Researcher: The target is a recombinase family protein from Eubacteriales, and this sequence may be one domain of it. The binder is an antibody Fv. What kind of surface does it cover?

Modeller: A mixed one. It includes charged residues near the start of the chain, two aromatic residues on a helix, a second helix with small and nonpolar residues, and the chain's mostly nonpolar tail. No assay stands behind any of this: the structures are computed, and every effect on binding is a model's prediction.

Researcher: Here are the sequences, with residues numbered straight along each chain.

Target: MRDKKRCWLYGRVASPDKRALENQMNYLRSFAEKYQLNVVGESQDEASGLTLDRPGLNDFLEAVRQGRADTLLTKDLTRLGRDTMQTAAWITQLNTSGVGVFSVTDLIFWGL

Starting design, heavy then light: VH: QVQLLESGAELARPGASVKLSCKASGYTFTNFAMQWVRQRPGQGLEWIGAIQPYFGPTRYSQKFKGKATLTADTSSSTASMQLSSLASEDSAVYYCARGNFPFDYWGQGTSVTVSS VL: DIQMTQSPSSLSASLGGKVTITCKANQDIKNYLAWYQHKPGKGPRLLIYYASILQSGISSRFSGSGSGRDYSFSISNLEPEDAATYYCLQLYEYPSTFGGGTKLEIK

The two are predicted to dock like this:
Amino acid sequence: MRDKKRCWLYGRVASPDKRALENQMNYLRSFAEKYQLNVVGESQDEASGLTLDRPGLNDFLEAVRQGRADTLLTKDLTRLGRDTMQTAAWITQLNTSGVGVFSVTDLIFWGL
Amino acid sequence: QVQLLESGAELARPGASVKLSCKASGYTFTNFAMQWVRQRPGQGLEWIGAIQPYFGPTRYSQKFKGKATLTADTSSSTASMQLSSLASEDSAVYYCARGNFPFDYWGQGTSVTVSS
Amino acid sequence: DIQMTQSPSSLSASLGGKVTITCKANQDIKNYLAWYQHKPGKGPRLLIYYASILQSGISSRFSGSGSGRDYSFSISNLEPEDAATYYCLQLYEYPSTFGGGTKLEIK
Repeated sequence: MRDKKRCWLYGRVASPDKRALENQMNYLRSFAEKYQLNVVGESQDEASGLTLDRPGLNDFLEAVRQGRADTLLTKDLTRLGRDTMQTAAWITQLNTSGVGVFSVTDLIFWGL
Repeated sequence: QVQLLESGAELARPGASVKLSCKASGYTFTNFAMQWVRQRPGQGLEWIGAIQPYFGPTRYSQKFKGKATLTADTSSSTASMQLSSLASEDSAVYYCARGNFPFDYWGQGTSVTVSS
Repeated sequence: DIQMTQSPSSLSASLGGKVTITCKANQDIKNYLAWYQHKPGKGPRLLIYYASILQSGISSRFSGSGSGRDYSFSISNLEPEDAATYYCLQLYEYPSTFGGGTKLEIK
């Protein structure tokens, strides 16, 4: 197990779609298994991306505050938010605190 | 303060290899991709490739496949690029840069001169 | 591969003035575009990312706009230290590609 990152898996759909959300989470779980990641939690939202104040992300942020998580994995950046400036500021604050944010569809070739 | 410190200037003969390094400090090295870019004399900037230090994947511009090899050492927070089979057209300044969206911090550049 | 056509290749402008530089992509790049300042002997410096977002610590005299294939970058109230070469970079797909650069001279 790669024990240096404490990874949190996060999915979101804008409208209720349990199959699409489960497919996102299964994609993330498969990725985590492939790289032998330490998964410390998961959360998901059925919510608009217009704000970053939503239950699944707040669960992650609480895990960060508690020292349980230091890394967020999402399928792509649009899962985090629709407002690019708000999302970029949010990611920057996390990165400044040493918290990693990864888009796994971009992650093979991109990290933030 | 984020800092990328590149290795010193290289003088090489045709056919040789060199290994350039980029030592990162002031941030969590494994949280960001590392990019490599060059500038030949009188030319613009060219993207060479990228590596994600934690997961290990690399990408290369087609022009640099077989020329450049990217590696990263997480224990020393150092990204490296090996340039092989050097020719005069490989004479350039080589930069490392942090990140994907965007490349936000850059090293100072390493000059490579290939002379017969 | 995505081609970035940057224009002009060079320009000269007066202190206190304003300049605008353009980059055109040969396909939609969805605002995944950054602008860099490059001075001899130094690493490039990020000014603008995602077409219009000003990097932290960069003067608001720098601005960016555009969408789709067509992007613009402007410097207002020109200062002597603005003399440099400026590049756009598309970050939409591999390989990442730079525009050809614009050399700005301040007279």

Which contacts does the starting design make?

Modeller: Heavy T30 and N31 hydrogen-bond to target K5, and N31 also reaches the backbone of G98. Heavy F55 sits among target F31, Y35, L37 and F102, heavy F32 against N95 and L112, and heavy Y54 against K5. On the light chain, Y50 rests on T84, I53 on M85 and Y94 on F109.

Researcher: The first candidate carries heavy P57->V in CDR-H2, heavy N100->Q in CDR-H3 and light E93->D in CDR-L3. What do the old residues do?

Modeller: P57 brushes target Y35, N100 lightly meets F109 through L112, and E93 has no steady contact with the target. The candidate scores far below the working design, and the model finds no trustworthy placement for it, so there are no new contacts to read. Glutamine is longer than asparagine and may crowd the tail, but three mutations came together and none can be singled out. The working design stays as it was.

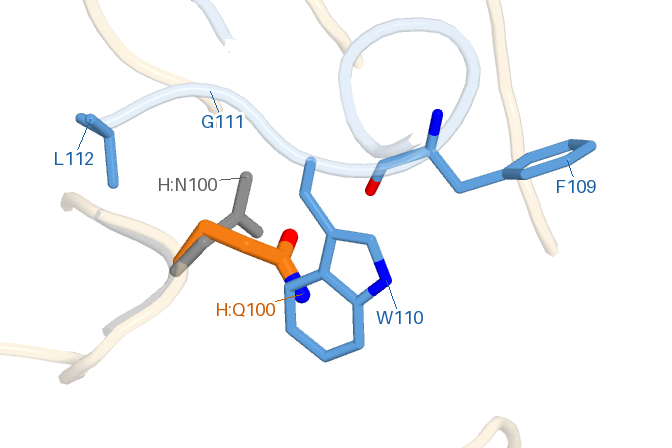
Heavy N100->Q laid onto the earlier design's pose, with the old side chain gray, the new one orange and target F109, W110, G111 and L112 blue. The close-ups each come from a single predicted structure, whose polar contacts are dashed; the text goes by what most predictions agree on, which may be fewer bonds.

Researcher: Next, heavy G99->M and F101->Y, both in CDR-H3, with light I53->L in CDR-L2.

Modeller: G99 has no steady target contact, F101 skims L112, and I53 rests on M85. This candidate also lands far below, again without a dependable pose. Methionine is much bulkier than glycine, so it may disturb the loop, though the other two mutations could matter as much. Nothing carries forward.

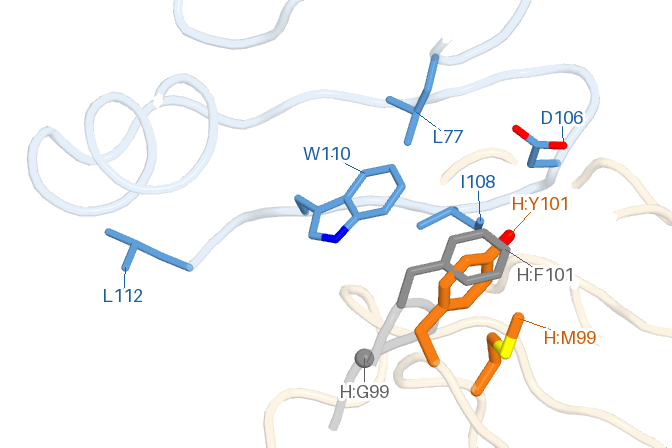
Heavy G99->M and F101->Y near target L77, D106, I108, W110 and L112.

Researcher: Take light Y49->F alone. It is a framework position beside CDR-L2.

Modeller: Y49 only grazes target A88, and the mutation removes just its hydroxyl. The score drops far below the working design, and the pose is no longer reliable. With a single mutation, the drop belongs to this change. So slight a contact doesn't explain it; the hydroxyl may matter inside the antibody. Y49 stays.

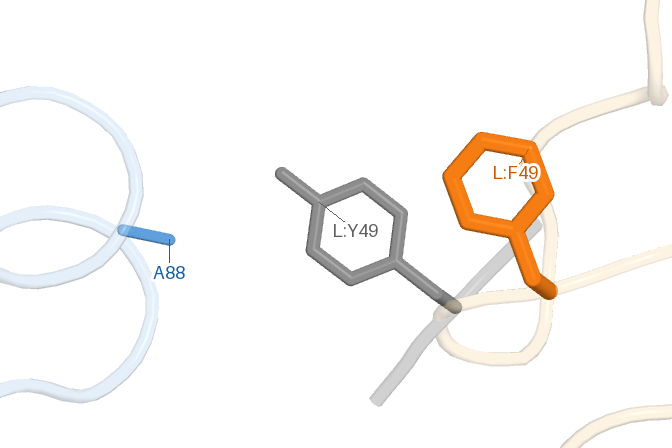
Light Y49->F beside target A88.

Researcher: And heavy F101->Y by itself?

Modeller: This adds a hydroxyl to a ring that lightly touches L112. Alone, it scores far below the working design, and no placement can be trusted. The likely reason is that a polar group suits these nonpolar surroundings poorly. F101 is kept.

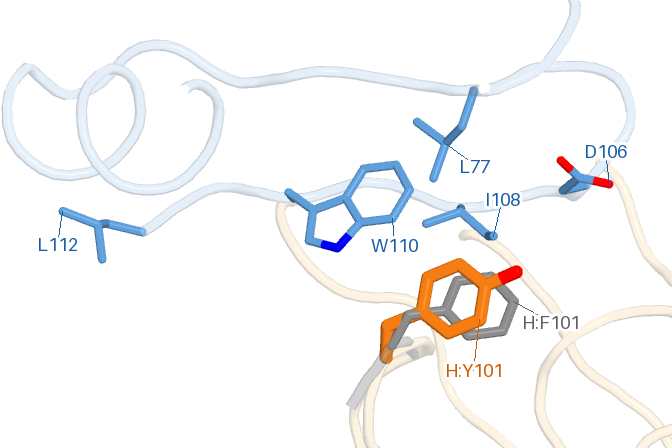
Heavy F101->Y near target L77, D106, I108, W110 and L112.

Researcher: Heavy Q35->F, in CDR-H1, is also a single mutation. Does Q35 reach the target?

Modeller: Not steadily. Even so, the candidate scores far below, with no dependable pose. Target contacts can't account for that. A large nonpolar ring in place of a polar side chain may upset packing within the antibody, but that is a guess. Q35 remains.

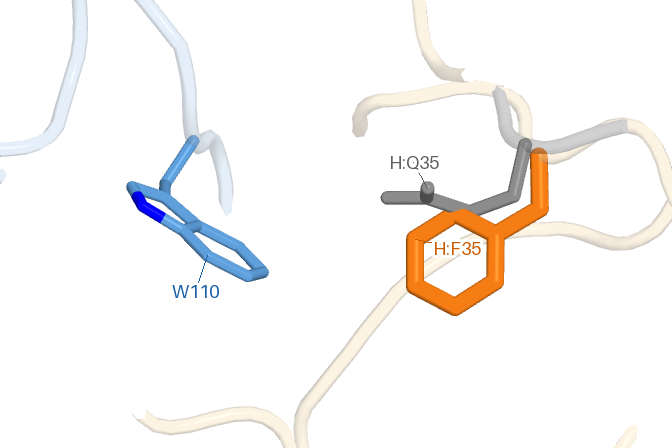
Heavy Q35->F laid onto the earlier design's pose, with target W110.

Researcher: Now heavy N100->S alone, at the tip of CDR-H3, where asparagine lightly meets F109 to L112.

Modeller: It scores above the working design. S100 hydrogen-bonds to the backbone of target I108 and rests on F109 and W110. The pose shifts, bringing heavy A33 against I108 and heavy Q52 against F102 and L107. Serine's smaller size may let the loop sit closer to the tail. S100 joins the working design.

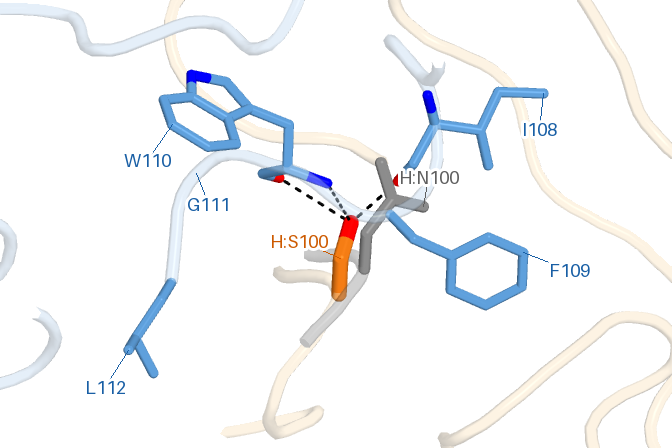
Heavy N100->S facing target I108, F109, W110, G111 and L112.

Researcher: From there, the candidate is heavy T58->A in CDR-H2, heavy S100->Q and light I53->N.

Modeller: T58 brushes I108, S100 makes the contacts just described, and I53 rests on M85. The combination falls far below the working design. Q100 only skims L107, A58 touches nothing steadily, and N53 still lies on M85. The pose moves, and A33, Q52 and F55 of the heavy chain lose contacts with I108 or L107. Glutamine's extra length may push the loop off the tail, but the mutations aren't separated. S100 stays.

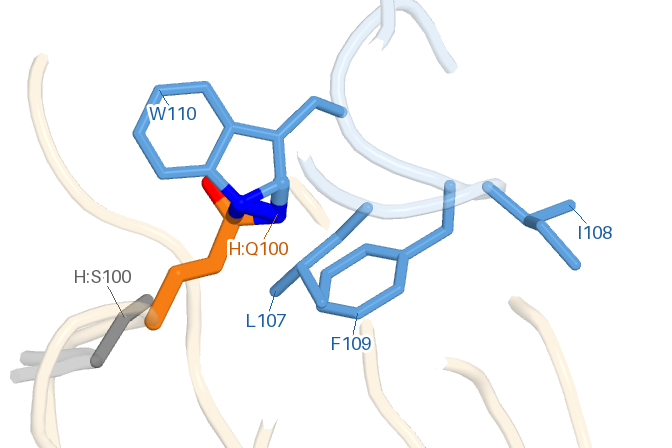
Heavy S100->Q near target L107, I108, F109 and W110.

Researcher: What if heavy S100->Q and light I53->N come with light Y32->M, in CDR-L1, instead?

Modeller: Y32 starts with a glancing contact to T84. The score is again far below. Yet Q100 hydrogen-bonds to the backbones of I108 and F109 and rests on I108, M32 lies on T84, and light Y50 gains A88. Against that, N53 now only grazes M85, and heavy Q52 leaves L107. These contacts don't clearly explain so large a drop. The working design is unchanged.

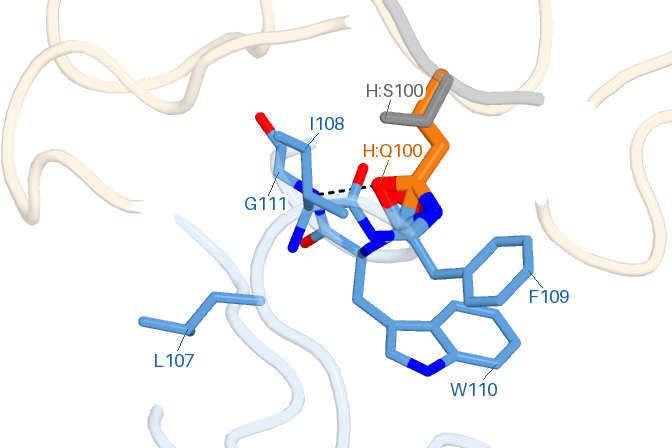
Heavy S100->Q near target L107, I108, F109, W110 and G111.

Researcher: Consider heavy F55->Y in CDR-H2 with heavy F101->Y and P102->Q in CDR-H3.

Modeller: F55 lies against F31, Y35, L37, F102 and L107, F101 rests on L112, and P102 has no steady target contact. This candidate scores far below. Y55 loses L37 and L107, Y101 merely brushes I108 and F109, and Q102 still touches nothing steadily. The pose shifts, costing heavy A33 and Q52 their contacts as well. Adding polar hydroxyls to two rings in nonpolar surroundings is a plausible cause, with Q102's share unknown. None of the three is kept.

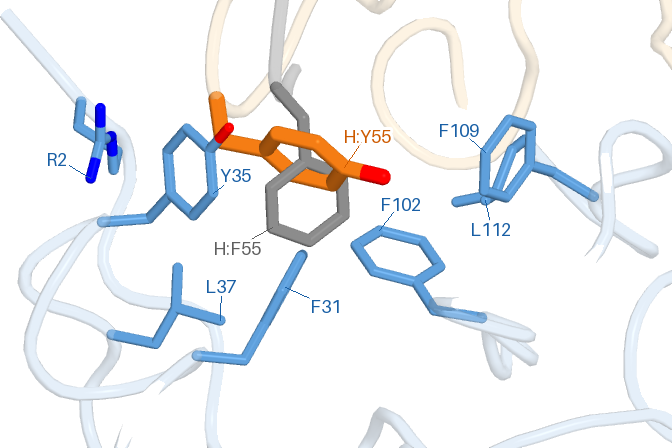
Heavy F55->Y among target R2, F31, Y35, L37, F102, F109 and L112.

Researcher: Then heavy F32->L in CDR-H1, heavy Y54->L in CDR-H2 and light Y94->F in CDR-L3.

Modeller: F32 rests on N95 and G111, Y54 on K5, and Y94 on I108 and F109. The result is far below the working design. L32 loses steady contact altogether, while L54 keeps K5 and adds F102 and F109. F94 moves to D106 and L107, and heavy A33 and R59 both leave I108. Leucine lacks phenylalanine's broad ring, which may be why position 32 lets go, but the three changes can't be untangled. All the old residues stay.

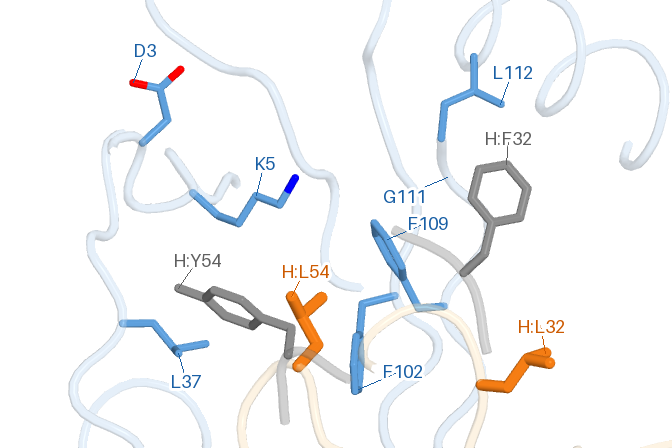
Heavy F32->L and Y54->L near target D3, K5, L37, F102, F109, G111 and L112.

Researcher: The next candidate has heavy Y54->F and F55->V, with light Y94->H.

Modeller: The old residues keep the contacts already given. It scores below, though not by the wide margin of the previous candidate. F54 holds K5 and adds L37 and F102, but V55 keeps only F31 and Y35, and H94 only I108. In the shifted pose, heavy Q52 and P57 trade L107 for W110, F101 gains F109, and A33 loses I108. Valine is probably too small to fill phenylalanine's place, but the others may contribute. The working design holds.

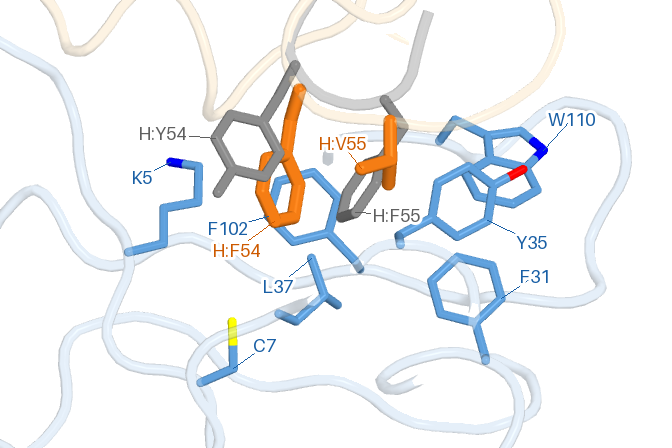
Heavy Y54->F and F55->V near target K5, C7, F31, Y35, L37, F102 and W110.

Researcher: How about heavy F32->N and Y54->F with light Y50->F, in CDR-L2?

Modeller: F32 and Y54 are as before. Y50 hydrogen-bonds to T84 and rests on T84 and M85. The score is far below, and the model offers no reliable pose. Asparagine gives up an aromatic surface, and phenylalanine at 50 has no hydroxyl for hydrogen bonding. Either could hurt, and the test doesn't separate them. Nothing is adopted.

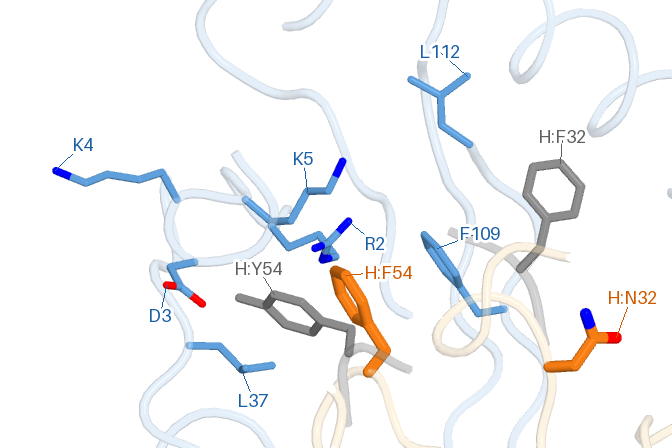
Heavy F32->N and Y54->F near target R2, D3, K4, K5, L37, F109 and L112.

Researcher: Try heavy S100->N, which restores the starting residue, with heavy P102->G and light Y32->S.

Modeller: S100 holds the I108 backbone, F109 and W110; P102 has no steady contact, and Y32 only a slight one with T84. The candidate scores above the working design. That isn't because the mutated residues grip harder: N100 just grazes N95 and W110, and G102 and S32 touch nothing steadily. Instead, heavy F101 gains A88 and I91, and light Y49 gains A88. Glycine is more flexible than proline, so the loop may let F101 settle better, but the credit is shared. All three are carried forward.

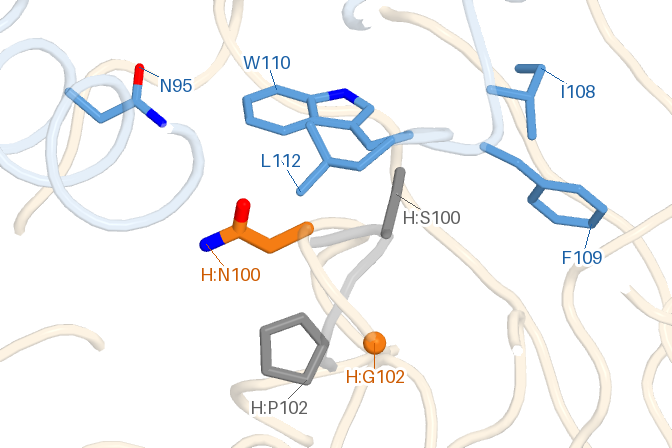
Heavy S100->N and P102->G near target N95, I108, F109, W110 and L112.

Researcher: On that design, heavy G56->E in CDR-H2 comes with light I53->L and Y94->E.

Modeller: G56 has no steady contact, I53 rests on T84 and M85, and Y94 hydrogen-bonds to D106 while lying on D106, I108 and F109. The candidate scores level with the working design. E94 barely reaches F109, as expected if its negative charge avoids D106, and L53 keeps only M85. Light Y50 loses a hydrogen bond to L112's backbone. In return, heavy G102 gains a backbone-to-backbone hydrogen bond with L112, and light S32 one to G111's backbone. Those gains may offset the losses. With no improvement, the mutations aren't adopted.

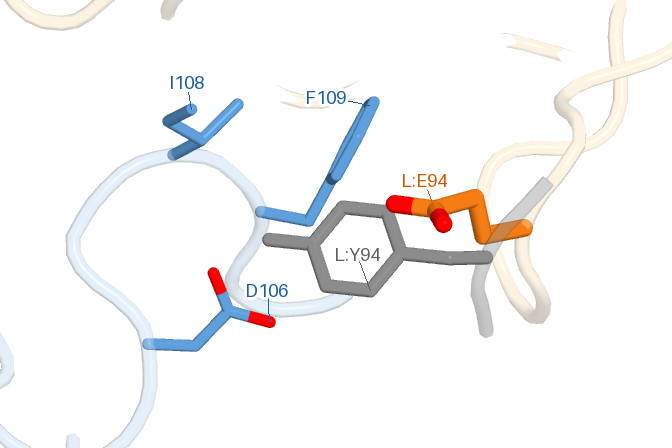
Light Y94->E near target D106, I108 and F109.

Researcher: And heavy F55->M, heavy F101->H and light S96->Y, the last in CDR-L3?

Modeller: F55 has its usual five partners, F101 lies on A88, I91, W110 and L112, and S96 on F109. The score is far below. M55 keeps only Y35. H101 hydrogen-bonds to A88's backbone but loses W110 and L112, while Y96 moves to L107 and the backbone of I108. Light Y94 and heavy T74 pick up contacts, but heavy A33, W47 and A50 lose theirs on the tail. New hydrogen bonds apparently don't repay the lost nonpolar contact, though no single mutation can be blamed. The working design stands.

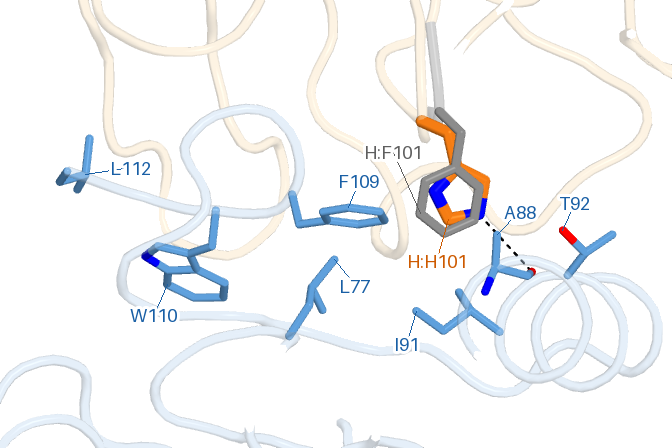
Heavy F101->H near target L77, A88, I91, T92, F109, W110 and L112.

Researcher: So which design is best overall?

Modeller: The one with heavy N100, heavy G102 and light S32. Since N100 is the starting residue, it differs from the start only by heavy P102->G and light Y32->S. It is predicted to score far above the start, with a confidently modelled interface.

Best design, heavy then light: VH: QVQLLESGAELARPGASVKLSCKASGYTFTNFAMQWVRQRPGQGLEWIGAIQPYFGPTRYSQKFKGKATLTADTSSSTASMQLSSLASEDSAVYYCARGNFGFDYWGQGTSVTVSS VL: DIQMTQSPSSLSASLGGKVTITCKANQDIKNSLAWYQHKPGKGPRLLIYYASILQSGISSRFSGSGSGRDYSFSISNLEPEDAATYYCLQLYEYPSTFGGGTKLEIK

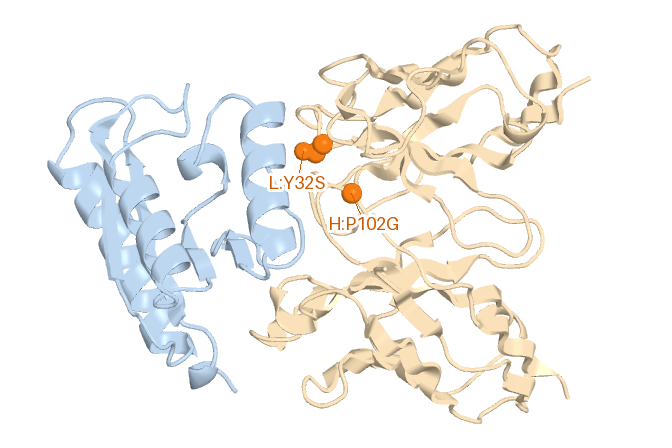
The whole final complex, with the target pale blue, the binder pale orange and the side chains that differ from the start as orange spheres.

Researcher: What does this target want from a binder?

Modeller: The predictions favor large nonpolar side chains where the surface is nonpolar. Heavy F55 fills the site formed by F31, Y35, L37, F102 and L107; tyrosine, valine and methionine there all came with lower scores, always alongside other mutations. Heavy F101 faces A88, I91, W110 and L112, and wants to stay phenylalanine: tyrosine failed even alone, and histidine failed in company. Heavy F32 also looks worth keeping, since leucine and asparagine appeared only in losing combinations.

Near the positive K5, heavy T30 and N31 supply hydrogen bonds and Y54 a ring; the first two were never varied. At heavy 100, the predictions favor a short polar residue. Serine helped alone and asparagine sits in the best design, while every candidate with glutamine fell far below. Glycine at heavy 102 and serine at light 32 arrived together, so their separate worth is unknown.

On the light chain, Y49 is best left alone, as is heavy Q35, although neither result is explained by target contacts. Light Y50 offers both a ring and hydrogen bonding. Light 53 and 94 look more forgiving, since leucine and glutamate together held the score level, but other changes there came with losses. Above all, the predictions advise against putting polar groups into the nonpolar sites, or shrinking the rings that fill them.